The surface this binder covers is a patch of loops, helix and strand on a serine hydrolase family protein from Acinetobacter, where nonpolar side chains lie among several acidic ones.

Target sequence: MKNVYIIHGYRAVPEDHWFIWLEQHIQQAGATAERIFLADSAHPDPEVWQECLNAQCSVLDENTIIVAHSLGCLSSLNFLSKSLQHSSIAAGIFVSGFTEKLKAIPELDTFIESQRLDDKLLRQKILRRYVFLSSNDPFVPPPLSIRLGQRLNAQLLEIKQAGHFMQEDGYTAFPQLWDVLRPLLSES

The starting design, an 89-residue helical minibinder: MASRKERRKRYLKIFRQGFQFLKELFESFQSSNPSGKFSRSEIRELIRAFRQVHRAHARAIANGLVDEEVFSSFDYAEKVLATAARNRR

Structure prediction before any mutation:
């Protein structure tokens, strides 16, 4: 049985955007899902976020799928670089992910600079890798998400005019993500 | 049938009960830890207690809650977790 962790980003909570919608679809498909809480997301601390991930993502095995948004992608990849030394997960889906500083949000520079990814391990231990990007993301320019995808050797999935995949951009549902995730829930 | 106002009131009661439990749990761990450090299991327990607070808060907000004291209390609850995580043993 697949278990999915849904991981929010900067200034978000687990109830935002499409996270509840996705959780409900996963559960209706017979898998388990958990929306992860990253504390103080308006003033994120990289060590606090790592401890939140460590405490809540207690099962990391071949049935685990990570779905993360924005800064949550980076924090999750830093966490997985440390935690997957001796295990693999089924998939990672990284929505508007990046590993480089954001011109639009310089307040995050220190957080971003503190993250350390083990690219080789991530490519080996995350068995399926996907990056969603929006053509008009006002915070994460497309080249940054494309470079994350190259770094991870991931499938790139561009959606035109999706903003930053937020409820303000019309994303209270995310059927394109579900189309990718649903078949992964039934793989052996 | 419960109105949106009645549902809001129900979730606010659950929020207050959960917040009080989280606060007492945190204070208990602080008082039993002269080093000011928290174990991983203590952090996990605080997160478990917080998830109940967070869930009740989110449901109250979804039902129209606007209350500055509740927003302050929720902010404090988030700081509890950040404090514990920064001070892991």
């Amino acid at each position: 049985m697949k278990n999915v962790y849904i991981i929010h980003g900067y200034r978000a909570v687990p109830e935002d955007h499409w996270f509840i919608w996705l959780e409900q679809h996963i559960q209706q498909a017979g898998a388990t899902a958990e929306r992860i809480f990253l504390a103080d997301s308006a003033h994120p601390d990289p060590e606090v976020w790592q401890e939140c991930l460590n405490a809540q993502c207690s099962v990391l095995d071949e049935n685990t799928i990570i779905v993360a948004h924005s800064l949550g992608c980076l924090s999750s990849l830093n966490f997985l670089s440390k935690s997957l030394q001796h295990s693999s997960i089924a998939a990672g889906i990284f929505v508007s992910g990046f590993t480089e500083k954001l011109k639009a949000i310089p307040e995050l520079d220190t957080f971003i600079e503190s993250q350390r990814l083990d690219d080789k391990l991530l490519r080996q231990k995350i068995l399926r890798r996907y990056v969603f990007l929006s053509s008009n993301d006002p915070f994460v320019p497309p080249p940054l998400s494309i470079r994350l995808g190259q770094r991870l050797n991931a499938q790139l999935l561009e959606i035109k005019q999706a903003g930053h995949f937020m409820q303000e951009d019309g994303y209270t549902a995310f059927p394109q993500l579900w189309d990718v995730l649903r078949p992964l829930l039934s793989e052996s | 049938m419960a109105s949106r106002k009645e549902r809001r009131k129900r979730y606010l009661k659950i929020f207050r009960q959960g917040f009080q439990f989280l606060k007492e749990l945190f204070e208990s761990f602080q008082s039993s830890n002269p080093s000011g450090k928290f174990s991983r299991s203590e952090i996990r327990e605080l997160i478990r207690a917080f998830r109940q607070v967070h869930r009740a808060h989110a449901r109250a907000i979804a039902n129209g809650l606007v209350d500055e004291e509740v927003f302050s209390s929720f902010d404090y609850a988030e700081k509890v977790l950040a404090t514990a995580a920064r001070n892991r043993r």

At the outset, the binder's second helix meets the target's Pro14, Glu15, Glu34, Phe37 and Gln56, while its third helix meets Phe37, Asp40, Asp45, Val48 and Glu51. Each candidate makes substitutions in the template, the best design so far. All structures and effects on binding here come from computed models of the complex, not from measurements.

What does I47V do in the second helix? Predicted binding is greatly improved. Ile47 rests against the target's Gln56, whereas Val47 also reaches Cys52 and Ala55. Elsewhere, binder Ile43 gains contact with target Val48, binder Arg86 forms a salt bridge with target Asp40, and binder Arg88 meets target Asp45. The smaller branched side chain probably lets the helices settle more closely. This candidate becomes the template.

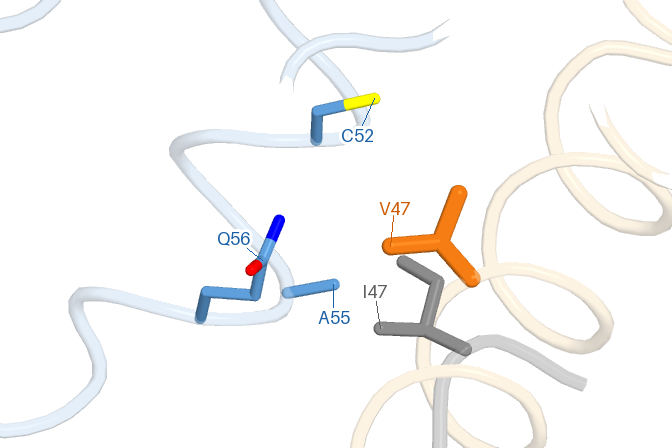
I47V, with the old side chain in gray, the new one in orange, and the target's Cys52, Ala55 and Gln56 in blue. Each close-up shows one of several predicted models, with close polar atoms joined by dashes; the discussion ignores those that don't recur across predictions.

How do R40N, R48L, A85W and R88K fare together? The predicted effect is strongly negative, and no reliable binding arrangement emerges. In the template, Arg40 pairs with the target's Glu51 and Ala85 sits against its Val48. A lost charge pair or crowding by tryptophan could be responsible, but the two cannot be separated.

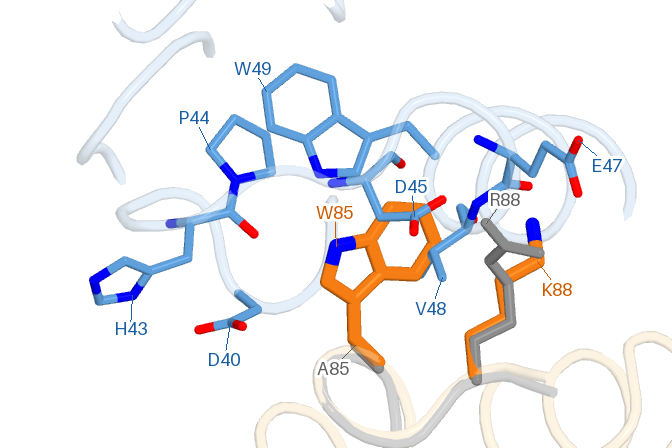
A85W and R88K, laid onto the template's pose, near target residues including Asp45, Glu47 and Val48.

What comes of I43V, F50M, A82N and A85K? Predicted binding is sharply reduced, leaving the binder's placement uncertain. The template's Ile43 and Ala85 touch target Val48, its Phe50 touches target Phe37, and its Ala82 touches target Asp40. Removing an aromatic ring and bringing a charge beside valine may both disturb nonpolar packing.

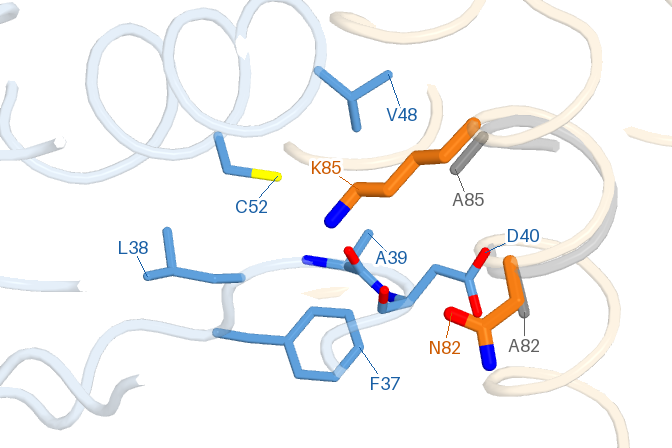
A85K and A82N, overlaid on the template's pose, with target residues including Phe37, Asp40 and Val48.

What about I43W, R48M, H54W and R55L, all in the second helix? This candidate has a large negative predicted effect and cannot be docked with confidence. It replaces His54, which hydrogen-bonds to target Glu15, and Arg55, which pairs with target Glu34. Largely nonpolar replacements plausibly suit those acids poorly.

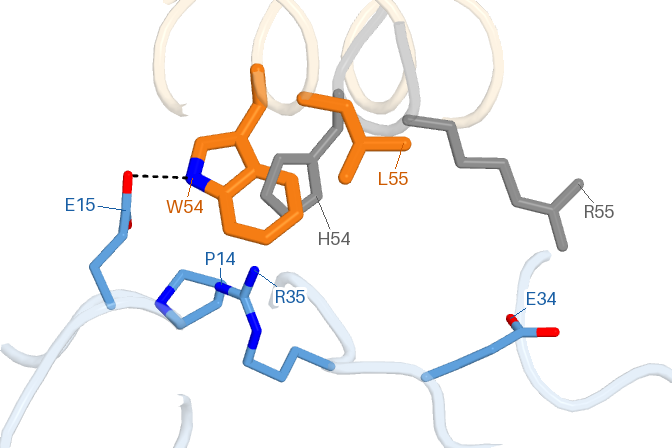
H54W and R55L beside the target's Pro14, Glu15, Glu34 and Arg35.

How does the design respond to F50Y, R51Y, H54D and L81Q? Predicted binding is greatly reduced, and the modelled complex is unreliable. Tyrosine cannot keep Arg51's salt bridge to target Glu34, and Asp54 would face a like charge in target Glu15. Glutamine also puts a polar group where Leu81 lies against the target's Phe37 and Ala39. Any of these could contribute.

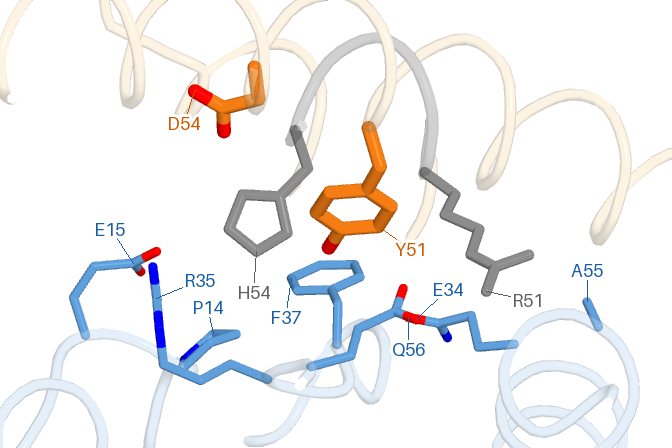
R51Y and H54D, placed on the template's pose, with target residues including Glu15, Glu34 and Gln56.

What follows from R40V, R51F, A58V and L81V? The predicted effect is heavily negative, with no trustworthy fit to inspect. The binder gives up the arginines that pair with target Glu51 and Glu34, and shortens the side chain next to target Phe37. Weaker charge complementarity is one possible explanation.

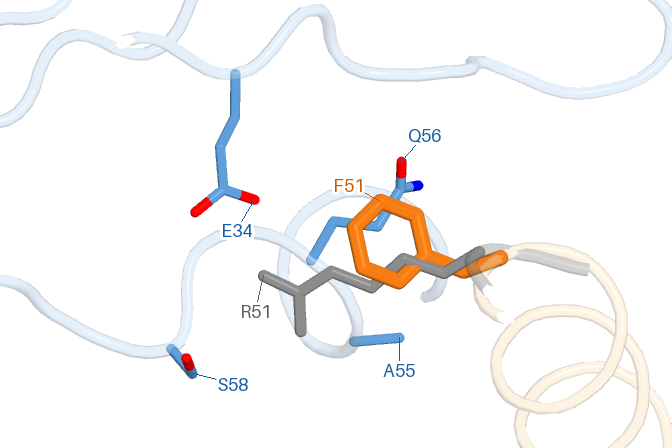
R51F with the target's Glu34, Ala55, Gln56 and Ser58.

Where do R48L, A82I, A85I and N87S lead? Predicted binding is improved. In the third helix, Ile82 keeps alanine's contact with target Asp40 and adds Val48, while Ile85 extends from target Val48 to Glu47 and Glu51. Leu48 only grazes the target, and position 87 has no lasting contact before or after. The binder shifts, gaining a hydrogen bond from its Glu78 to the backbone of target Asp40 and losing the salt bridge from its Arg44 to target Glu51. Fuller packing by the isoleucines is the likely benefit, though neither is tested alone. All four substitutions enter the template.

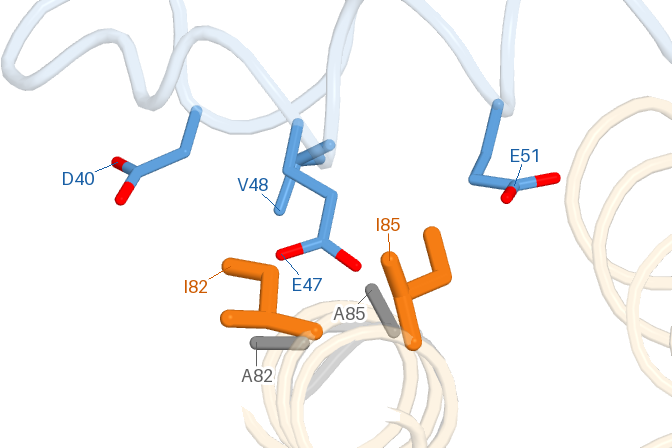
A85I and A82I, with the old binder laid onto the new pose, beside target Asp40, Glu47, Val48 and Glu51.

What happens with R44Y, E78I, I85P and R89T? Predicted binding is much reduced, and the binder finds no convincing position. Isoleucine cannot make Glu78's hydrogen bond, and threonine cannot replace Arg89's salt bridges to target Asp45 and Glu47. Proline may also distort the third helix where it meets target Val48.

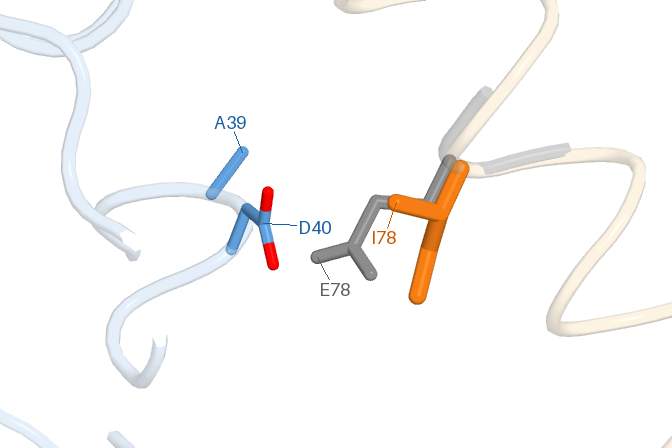
E78I, superimposed on the template's pose, near the target's Ala39 and Asp40.

How does a candidate with R44K, A58E, L81I and R89K compare? Its predicted effect is strongly negative. Lys44 keeps the contact with target Ala55, but Glu58 brings a like charge beside target Glu15. Ile81 loses leucine's contact with target Phe37, and Lys89 merely brushes target Asp45 where arginine paired with Asp45 and Glu47. Repulsion and lost contacts probably add up.

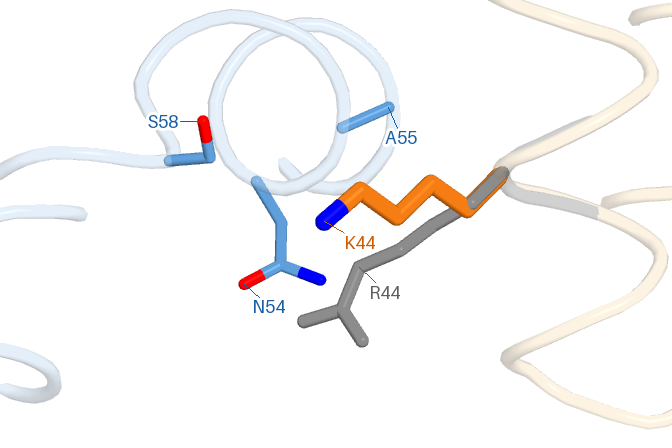
R44K beside the target's Asn54, Ala55 and Ser58.

And R44K combined with I61A, S73A and R86K? The predicted effect is positive. Lys44 again lies against target Ala55, while Lys86 preserves the salt bridge to target Asp45 and adds contact with Val48. Binder positions 61 and 73 have no stable target contact either way. The added packing may help, but no single substitution can be credited. This candidate is the new template.

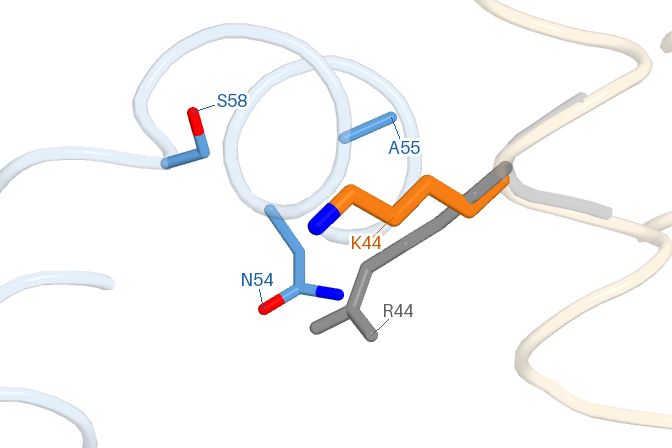
R44K with target residues Asn54, Ala55 and Ser58.

What is the effect of K44L, F50I, A58R and E78R? Predicted binding is markedly reduced. Leu44 and Ile50 still touch the target, and Arg58 finds a salt bridge with target Asp16, but Arg78 loses the backbone hydrogen bond to target Asp40. As the binder moves, its Val47 leaves target Phe37 and Ala55, and its Arg40 parts from target Glu51. New charge pairs apparently fail to offset the rearrangement.

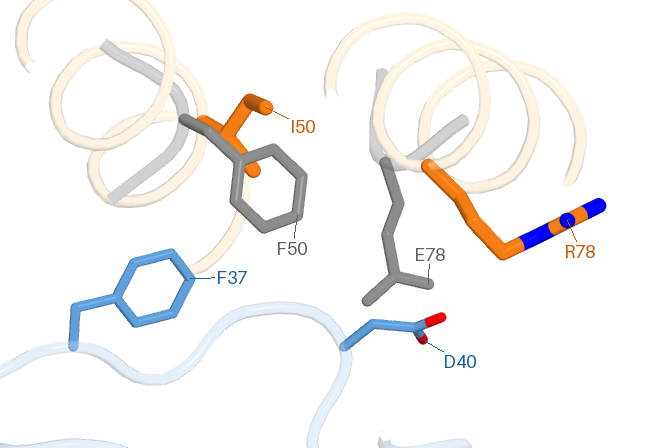
E78R and F50I, with the old binder laid onto the new pose, near target Phe37 and Asp40.

How do I43M, L48T, R55A and R88M play out? They have a large negative predicted effect, and the binding geometry becomes doubtful. Ile43 rests on target Glu51 in the template, but the other replaced residues touch the target faintly at most. The contacts do not explain so large a loss.

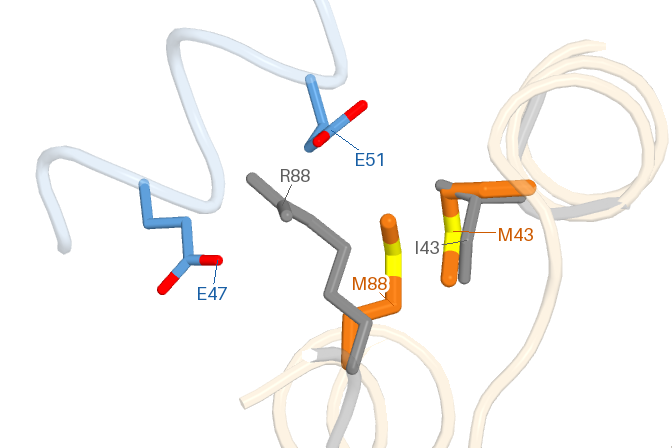
I43M and R88M, laid onto the template's pose, beside target Glu47 and Glu51.

What does I82W do on its own? Predicted binding is greatly reduced. Ile82 fits against the target's Asp40 and Val48, whereas Trp82 only skims Asp45 and Val48. The binder's Val47 and Arg51 lose contact with target Phe37, and its Glu78 loses the hydrogen bond. Tryptophan seems too bulky here, unsettling both contacting helices.

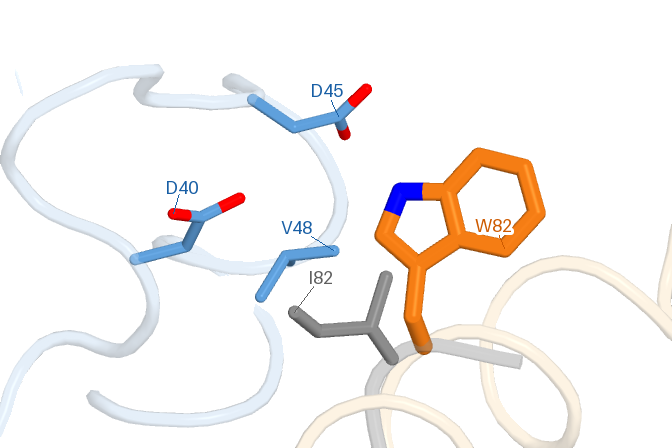
I82W with the target's Asp40, Asp45 and Val48.

What results from I43V, L48N, R55M and E78F? The predicted effect is strongly negative, without a dependable model of the complex. Valine shortens the side chain that meets target Glu51, and phenylalanine cannot reproduce Glu78's hydrogen bond to target Asp40. Either loss might matter.

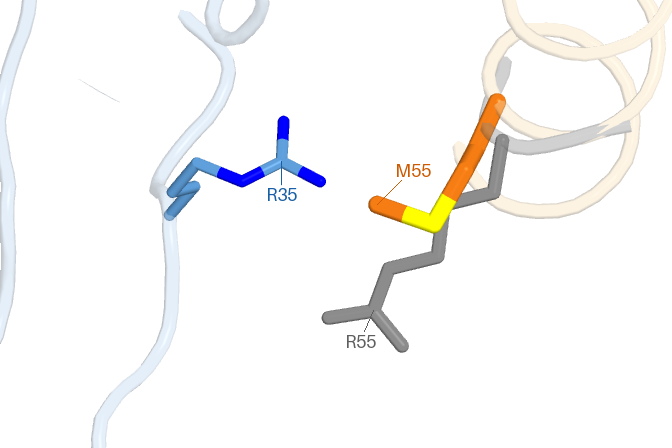
R55M, overlaid on the template's pose, near the target's Arg35.

How does R16K in the first helix fare? Predicted binding is essentially unchanged. Neither arginine nor lysine makes a lasting target contact here, and the positive charge is conserved. The template stays as it is.

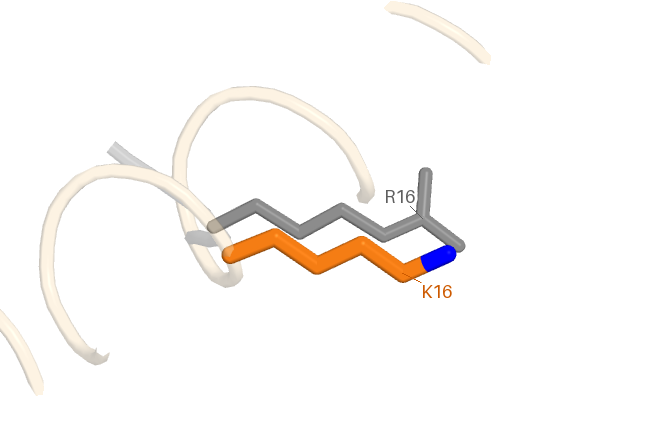
R16K, with no target residue close enough to be drawn.

The best design overall carries R44K, I47V, R48L, I61A, S73A, A82I, A85I, R86K and N87S. Its predicted binding is greatly improved over the start, and its interface is modelled with confidence.

Final sequence: MASRKERRKRYLKIFRQGFQFLKELFESFQSSNPSGKFSRSEIKELVLAFRQVHRAHARAAANGLVDEEVFSAFDYAEKVLITAIKSRR

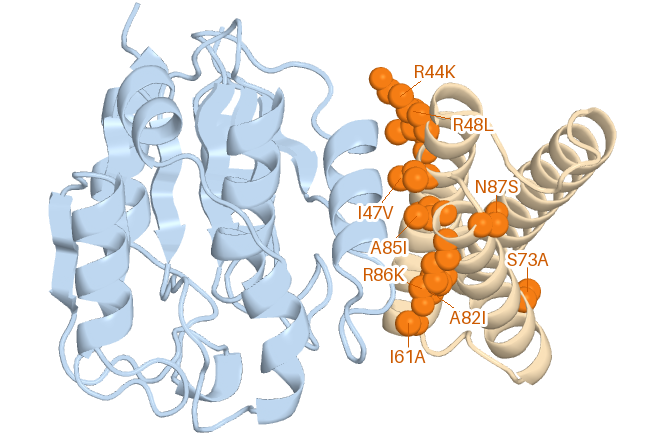
The final complex, with the target in pale blue, the binder in pale orange, and side chains that differ from the start as orange spheres.

Against this target, the predictions favor moderately sized nonpolar side chains at the center of the interface: binder Val47 against target Phe37, Ala55 and Gln56, and binder Ile82 and Ile85 around target Val48. The evidence is most direct at positions 47 and 82, each tested alone. The binder's Phe50, His54 and Leu81 complete the packing around target Phe37.

Around that center, the favored design meets the target's Glu51, Glu34 and Asp45 with binder Arg40, Arg51 and Lys86, respectively, and keeps binder Glu78 hydrogen-bonded to the backbone of target Asp40 despite their like charges. The predictions argue against tryptophan at binder position 82 and, less certainly because the substitutions come in groups, against tryptophan, lysine or proline at 85, acids facing target Glu15, and removing those polar partners.